# Mutating a nanobody against GlpE, question by question

The target is the thiosulfate sulfurtransferase GlpE: MTQHQPLLTPATDAGDRVAAGAFLVDDRSAGGRASAGAIPGATVTDREDLDAIFGSVAAPAVSLDTPIVVVCGSERGSGPVAEALAARGYTNVSHVEGGFPAWRDAGLPAEPGADAEGEPASSGPHEPVRQRA

The starting nanobody, numbered sequentially rather than by an antibody scheme: EVQLVESGGGLVQPGRSLTLSCAASGFTIKIYTSGWYRQAPGKQRELVAAIRGNLIKYADSVKGRFTISRDNAKNSIYLQMNSLRPEDTALYYCAISKNLGLIATDPEDYDYWGQGTQVTVSS

In silico complex, binder last:
């Protein structure tokens, strides 16, 4: 069985793929999203728990031809996830050159992080910010 | 403020056609899932059709009769309903999901809803 190599794209190409219906996956930690900024509407995943979103290798929960865009803090974070998805048989996987900073700098949807707002992510009482972002 | 305003509903005879429109304001719909839902009296709300980019999904009961479309320049969503049946009688809702994952089909994944437009198919 031949694996399709994941594609590393500029953020503008990733934005076009998402606008065309690609499944946007953010594999940054909760802390990384809180400090640098979340991508509203992205599906958050953990590289240690891809089955939670994608199902098992034997019983995929996402059609293997689904276009997928992976974003992390950089391509060093998203590359292993993109390769893991390709190894599972996903045929249309891409990830973002320059990661979330490039995504934000391209003007794509992004919330400000705690670093930009000057407020520590862990300060204050426990108000949930978002459960589905 | 985000608003979704449906129009085009009415009373029609079986076998006829209607076009529903949904104008969105305060929010650009281009990259998100847009959906049509319907609710008949005494029934739960059900998906009719959803569109996100090039991806489209229909309920089995409307496949081949209904067509969802989107005009990004007008920030509007449409539902062309052909070969209408009495079973299509319902309040039709336009909805938007801000989820950028898979095309949204669960009503809990939709963030904005219109007030609905009534479609009645009767002799």
């Amino acid at each position: 069985m031949t694996q399709h190599q994941p594609l590393l794209t500029p953020a503008t190409d990733a934005g076009d793929r998402v606008a065309a219906g690609a499944f946007l996956v953010d594999d940054r930690s909760a802390g990384g999203r809180a400090s640098a900024g979340a991508i509203p509407g992205a599906t958050v995943t953990d590289r240690e728990d891809l089955d939670a979103i994608f199902g098992s290798v034997a019983a995929p929960a996402v059609s293997l031809d689904t276009p997928i865009v992976v974003v992390c803090g950089s391509e060093r974070g998203s590359g292993p996830v993109a390769e893991a998805l390709a190894a599972r048989g996903y045929t249309n996987v891409s990830h973002v050159e320059g990661g979330f900073p490039a995504w934000r700098d391209a003007g794509l949807p992004a919330e400000p992080g705690a670093d930009a707002e000057g407020e520590p992510a862990s300060s204050g009482p426990h108000e949930p910010v978002r459960q589905r972002a | 403020e985000v608003q979704l305003v449906e129009s085009g509903g009415g009373l029609v005879q079986p076998g006829r056609s209607l076009t529903l429109s949904c104008a969105a304001s305060g929010f650009t719909i281009k990259i998100y899932t847009s959906g049509w839902y319907r609710q008949a009296p005494g029934k739960q709300r059900e998906l009719v059709a959803a569109i996100r980019g090039n991806l489209i999904k229909y309920a089995d009961s409307v496949k081949g009769r209904f067509t969802i479309s989107r005009d990004n320049a007008k920030n509007s969503i449409y539902l062309q309903m052909n070969s209408l049946r009495p079973e299509d009688t319902a309040l039709y809702y336009c909805a938007i999901s801000k989820n950028l994952g898979l095309i949204a089909t669960d009503p809990e994944d939709y963030d904005y809803w219109g007030q609905g437009t009534q479609v009645t198919v009767s002799s």

Every structure and every verdict on binding here is computed, not measured.

## 1. G101→L

Problem: With the starting design as the reference, what does G101→L in the binder's CDR3 loop do?

Solution: The modelled interaction gets much weaker. The glycine lightly brushes target A22, F23, L24, G41 and T43, whereas the leucine mutant cannot be placed reliably on GlpE. A residue so close to the target may have no room for a side chain. The reference keeps G101.

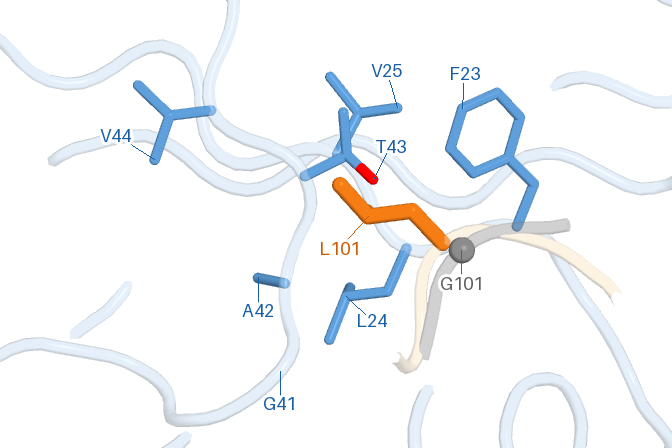
G101→L is laid onto the reference pose near target F23, L24, G41 and T43, with the old side chain gray, the new one orange and target residues blue. These views use one predicted model apiece and draw its polar contacts as dashes; the text follows the consensus of the predictions, so the two can differ.

## 2. G101→Q

Problem: How does a polar side chain, G101→Q, fare at the same position?

Solution: This mutation is predicted to be harmful, and it is dropped. Glycine's light contacts again give way to an uncertain pose. Since a polar and a hydrophobic residue both lose ground, size is the likelier obstacle.

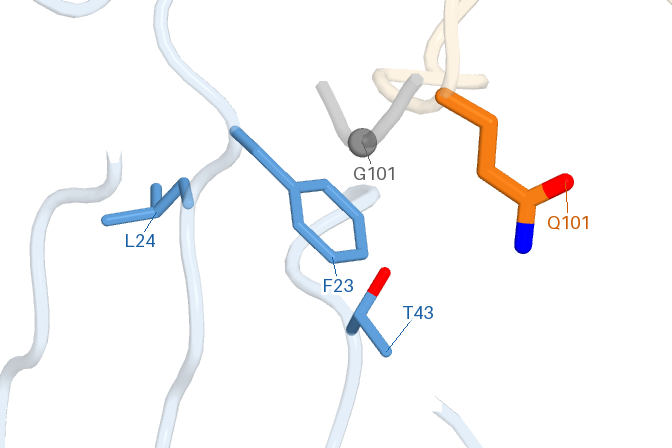
G101→Q is shown with target F23, L24 and T43.

## 3. N54→I

Problem: What follows from N54→I, which puts a hydrophobic residue into the binder's CDR2?

Solution: The modelled interaction gets weaker, so N54 stays. Its backbone forms a hydrogen bond with the backbone of target A20, while the mutant has no dependable pose. Isoleucine has the same backbone atoms to offer, so the difference may lie in which loop shape each side chain favors.

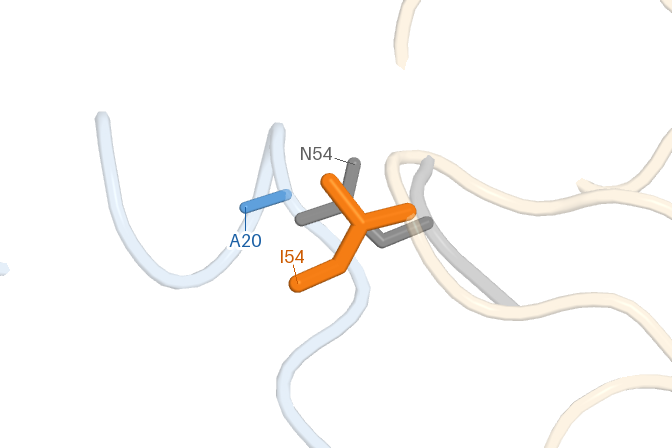
N54→I appears beside target A20.

## 4. N54→D and L100→D

Problem: What happens when the binder takes two aspartates, N54→D in CDR2 and L100→D in CDR3?

Solution: Together they are predicted to be very harmful, and neither is kept. In the reference, N54 bonds to target A20, while L100 rests against target V18, L24 and G41 and makes backbone hydrogen bonds with the last two. No convincing complex emerges for the mutant. Burying a charge beside valine and leucine is probably costly, but this pair cannot show each mutation's share.

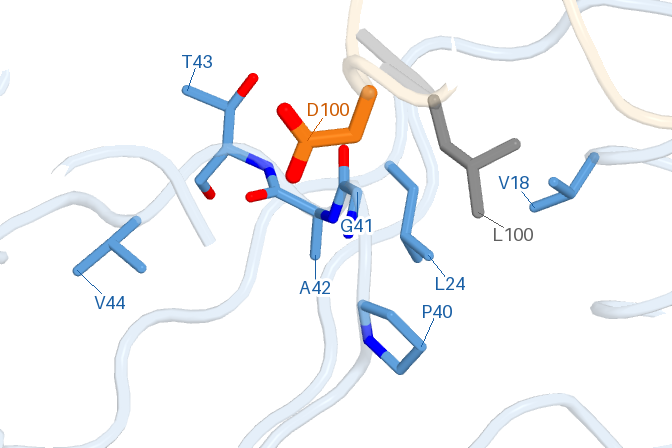
L100→D is overlaid on the reference pose among target V18, L24 and G41.

## 5. K98→M and L102→I

Problem: How does the binder respond to K98→M and L102→I, both in CDR3?

Solution: The modelled interaction gets stronger, and this mutant becomes the reference. Where K98 only grazes target P40 and G41, M98 packs against P40, whose nonpolar ring plausibly suits an uncharged chain. L102 lies against target F23 and V62, and I102 retains the F23 contact. Elsewhere, binder I31 gains packing with target V18, and binder Y32 gains a hydrogen bond to the P40 backbone. For now the credit belongs to the pair.

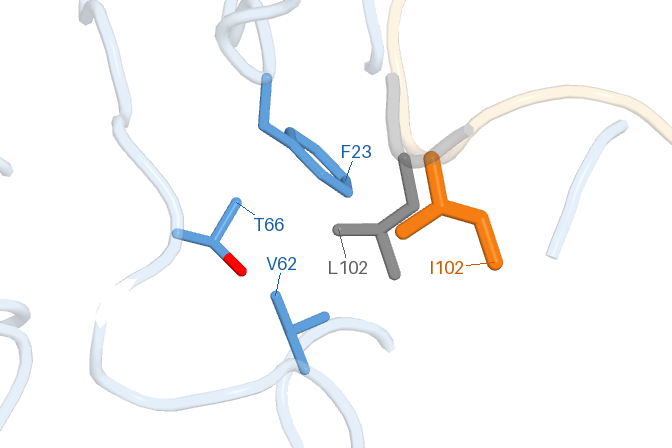
L102→I is drawn with target F23, V62 and T66.

## 6. N54→S and G101→I

Problem: On this new reference, what comes of combining N54→S in CDR2 with G101→I in CDR3?

Solution: A much weaker modelled interaction results, and both are discarded. The reference has N54 bonded to target A20 and G101 skimming target G21 and F23, but the mutant's placement is unreliable. Crowding at position 101 would fit the earlier mutants there, although the serine may contribute too.

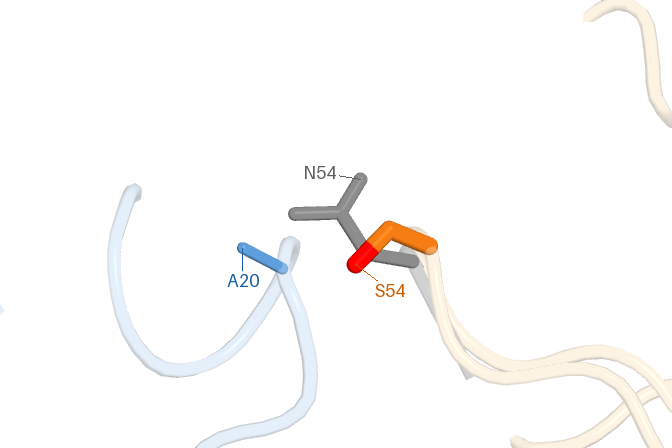
N54→S is superimposed on the reference pose next to target A20.

## 7. G53→Q

Problem: The binder's CDR2 has a glycine of its own, so what is the effect of G53→Q?

Solution: It is predicted to be very harmful. G53 sits just within reach of target A19, A20 and G21, and with glutamine there the binder finds no trustworthy pose. The loop may need glycine's small size or its backbone freedom to approach this stretch. G53 remains.

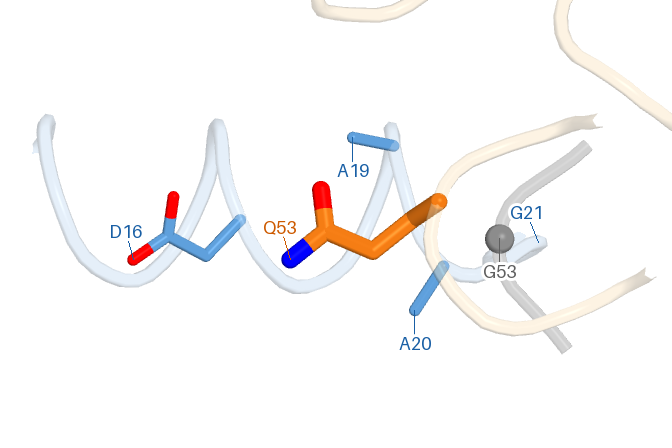
G53→Q is shown near target D16, A19, A20 and G21.

## 8. M98→Y

Problem: What does an aromatic ring in CDR3, through M98→Y, do to the interaction?

Solution: In the model it gets weaker. Methionine sits snugly against target P40, but tyrosine makes only glancing contact with target P40, G41 and H126. A flexible chain seems to fit the proline better than a bulky, rigid ring does. The reference keeps M98.

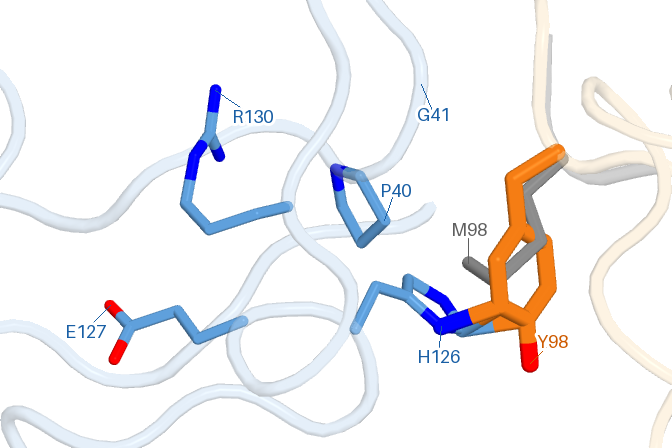
M98→Y appears with target P40, G41 and H126.

## 9. Y32→P

Problem: How does Y32→P in the binder's CDR1 turn out?

Solution: The modelled interaction gets far weaker, and Y32 is retained. The tyrosine forms a hydrogen bond to the backbone of target P40, whereas the mutant's pose is too uncertain to read. Proline cannot donate a hydrogen bond and also constrains the backbone, and either property could account for the loss.

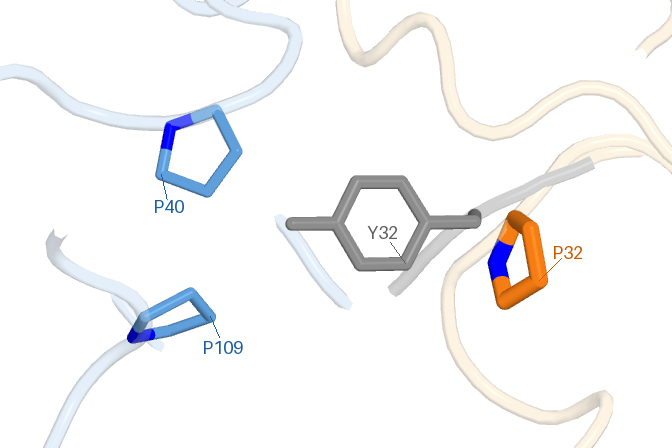
Y32→P is drawn beside target P40 and P109.

## 10. L100→R and D111→E

Problem: What results from making L100→R and D111→E together in CDR3?

Solution: The pair is predicted to be very harmful and is set aside. In the reference, L100 nestles against target V18, L24 and G41, and D111 forms a salt bridge with target R132. The mutant yields no credible arrangement. Glutamate preserves the negative charge, so arginine at a hydrophobic contact is the likelier cause, though it is not tested alone.

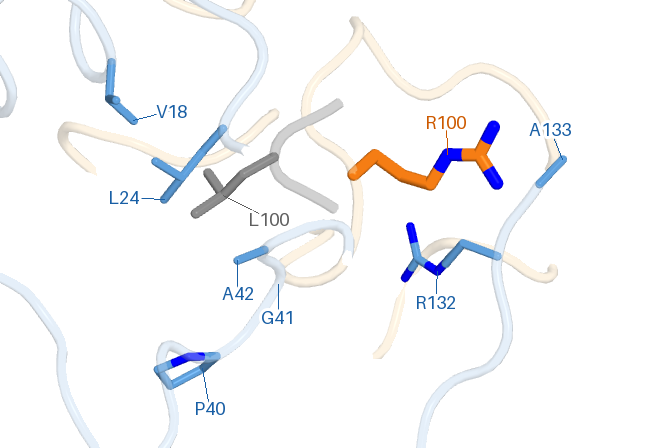
L100→R is laid onto the reference pose with target V18, L24, G41 and R132.

## 11. F27→V

Problem: What happens when F27→V shrinks a hydrophobic side chain in CDR1?

Solution: The mutation is predicted to be harmless, with no clear gain either, so the reference stands. F27 only brushes target P125, and valine has no consistent target contact, which suggests a peripheral position. Binder I31 also loses its packing with target V18, at little apparent cost.

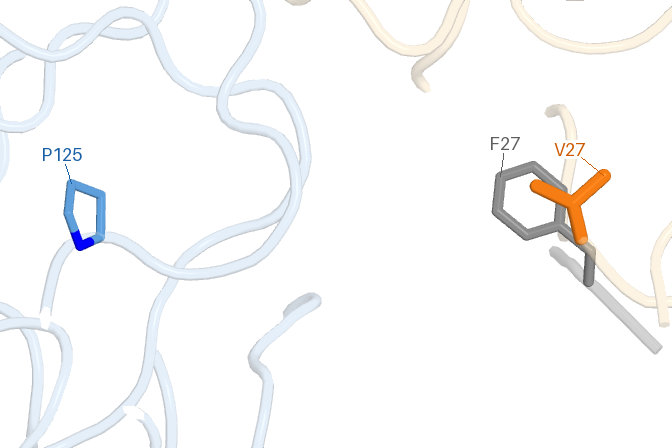
F27→V is shown with target P125.

## 12. L100→T

Problem: How does the small, uncharged replacement L100→T fare in CDR3?

Solution: It makes the modelled interaction much weaker. Leucine's packing with target V18, L24 and G41, and its backbone bonds to the last two, give way to a pose that cannot be trusted. Threonine is probably too short and polar to fill this spot. Position 100 is thus sensitive on its own, even without a charge, and L100 stays.

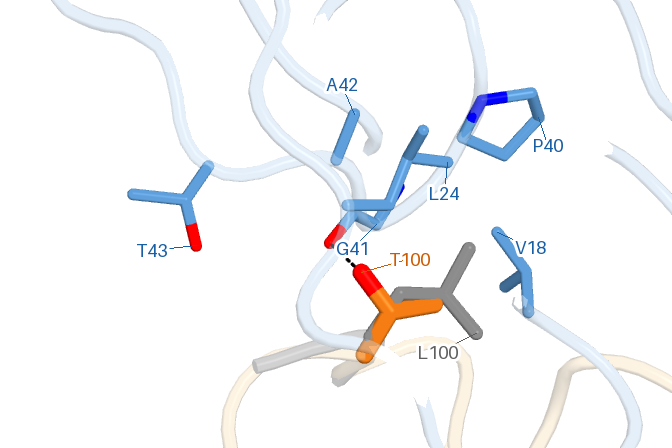
L100→T appears among target V18, L24, P40 and G41.

## 13. N54→S

Problem: What does N54→S do in CDR2 when it is made alone?

Solution: Serine is predicted to be harmful, so the reference keeps asparagine. Both residues make the same backbone hydrogen bond with target A20, and the contacts therefore do not explain the difference.

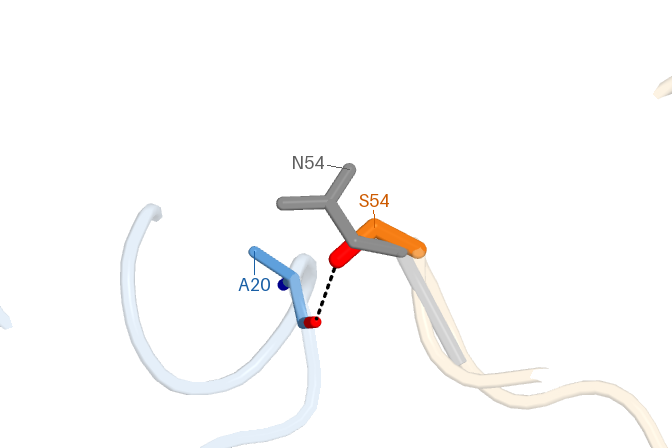
N54→S is drawn next to target A20.

## 14. I31→M

Problem: What is the effect of I31→M, which trades a branched CDR1 side chain for a longer, unbranched one?

Solution: The modelled interaction gets much stronger, making this mutant the reference. I31 packs against target V18, A19 and P109. Methionine holds those contacts and extends to target G15 and W103. Its reach and flexibility likely let it cover this largely nonpolar patch more fully.

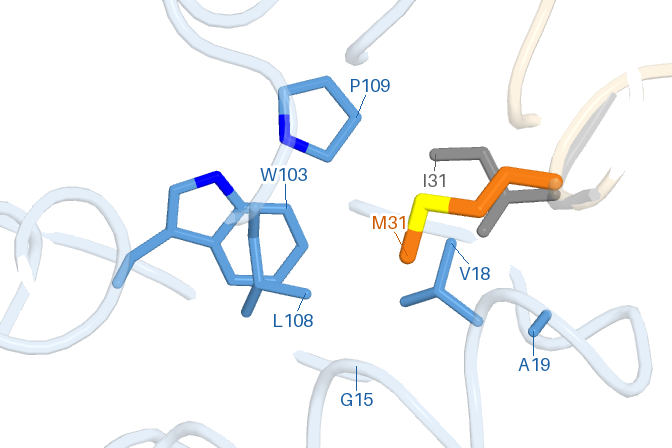
I31→M is shown with target G15, V18, A19, W103 and P109.

## 15. M98→K

Problem: With M31 in place, what follows from M98→K, a return to the starting CDR3 residue?

Solution: The reversal is predicted to be very harmful, and M98 stays. Firm contact with target P40 fades to a light touch on P40 and G41. Binder M31 also loses target G15, and binder Y32 loses its bond to the P40 backbone. This mutant isolates position 98 and suggests that methionine there helps seat CDR1 as well.

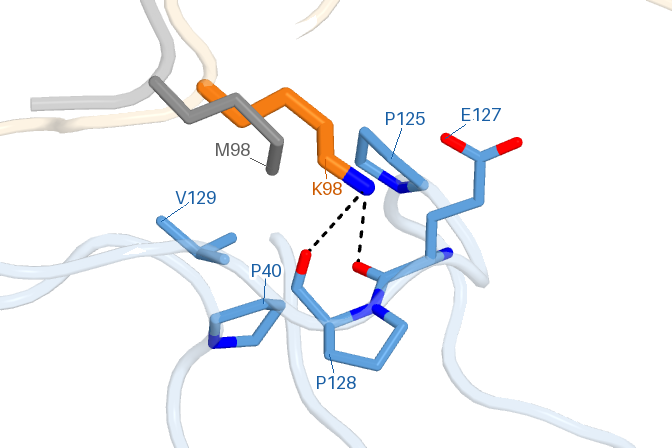
M98→K appears with target P40, P125, E127 and P128.

## 16. M31→I and K57→Y

Problem: What comes of pairing M31→I in CDR1 with K57→Y in CDR2?

Solution: The modelled interaction gets weaker, and neither mutation is carried forward. Isoleucine keeps target A19 and P109 but gives up G15, V18 and W103. Neither residue at binder position 57 holds a lasting contact with the target. The lost packing is the probable cause, in line with mutant 14, while the tyrosine's own effect is unknown.

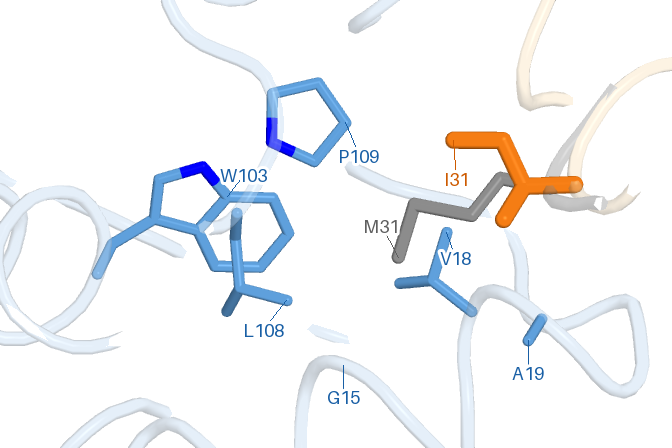
M31→I is drawn among target G15, V18, A19, W103 and P109.

## 17. L55→D

Problem: How does the binder respond to a negative charge in CDR2 from L55→D?

Solution: The mutation is predicted to be harmful, so L55 remains. Leucine lies against target G21, which aspartate scarcely reaches. The exposed backbone at that glycine may be better covered by a larger, nonpolar group. Binder D109 gains a salt bridge with target R130, but this does not appear to make up the loss.

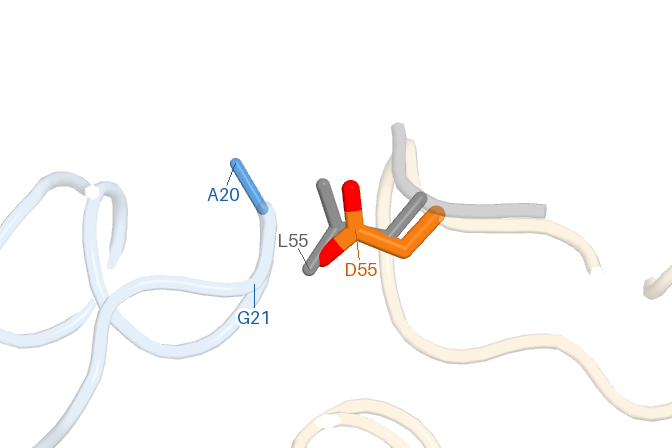
L55→D is shown beside target A20 and G21.

## What GlpE wants from a binder

The best design is mutant 14, which carries I31→M, K98→M and L102→I. Its interface is confidently predicted, and its modelled interaction is much stronger than that of the starting design.

Its sequence is: EVQLVESGGGLVQPGRSLTLSCAASGFTIKMYTSGWYRQAPGKQRELVAAIRGNLIKYADSVKGRFTISRDNAKNSIYLQMNSLRPEDTALYYCAISMNLGIIATDPEDYDYWGQGTQVTVSS

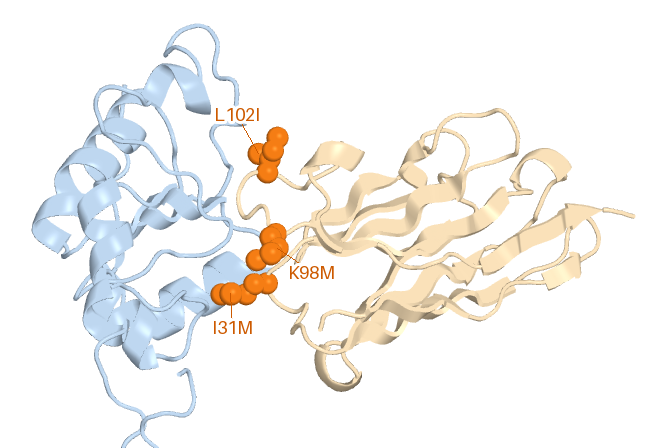
The whole final complex shows the target in pale blue and the binder in pale orange, with side chains that differ from the start as orange spheres.

The predictions favor flexible, nonpolar side chains at binder positions 31 and 98. M31 spans target G15, V18, A19, W103 and P109 more fully than isoleucine does, and M98 fits target P40 better than lysine or tyrosine. They also favor leucine at position 100, against target V18, L24 and G41, and at position 55, over target G21. Binder I102 contacts target F23 and V62 in the final complex, but no mutant shows whether it improves on leucine.

Around this packing, the favored design forms hydrogen bonds to the target's backbone: binder Y32 to P40, binder N54 to A20, and binder L100 to L24 and G41. Binder R52 bonds to the backbone of target V18 and A22, and binder K30 rests on target A19, though neither position is tested.

The predictions argue for keeping glycine at binder positions 53 and 101, where space seems tight, and asparagine at 54. They argue against proline at 32, aspartate at 55, lysine or tyrosine at 98, and polar or charged residues at 100.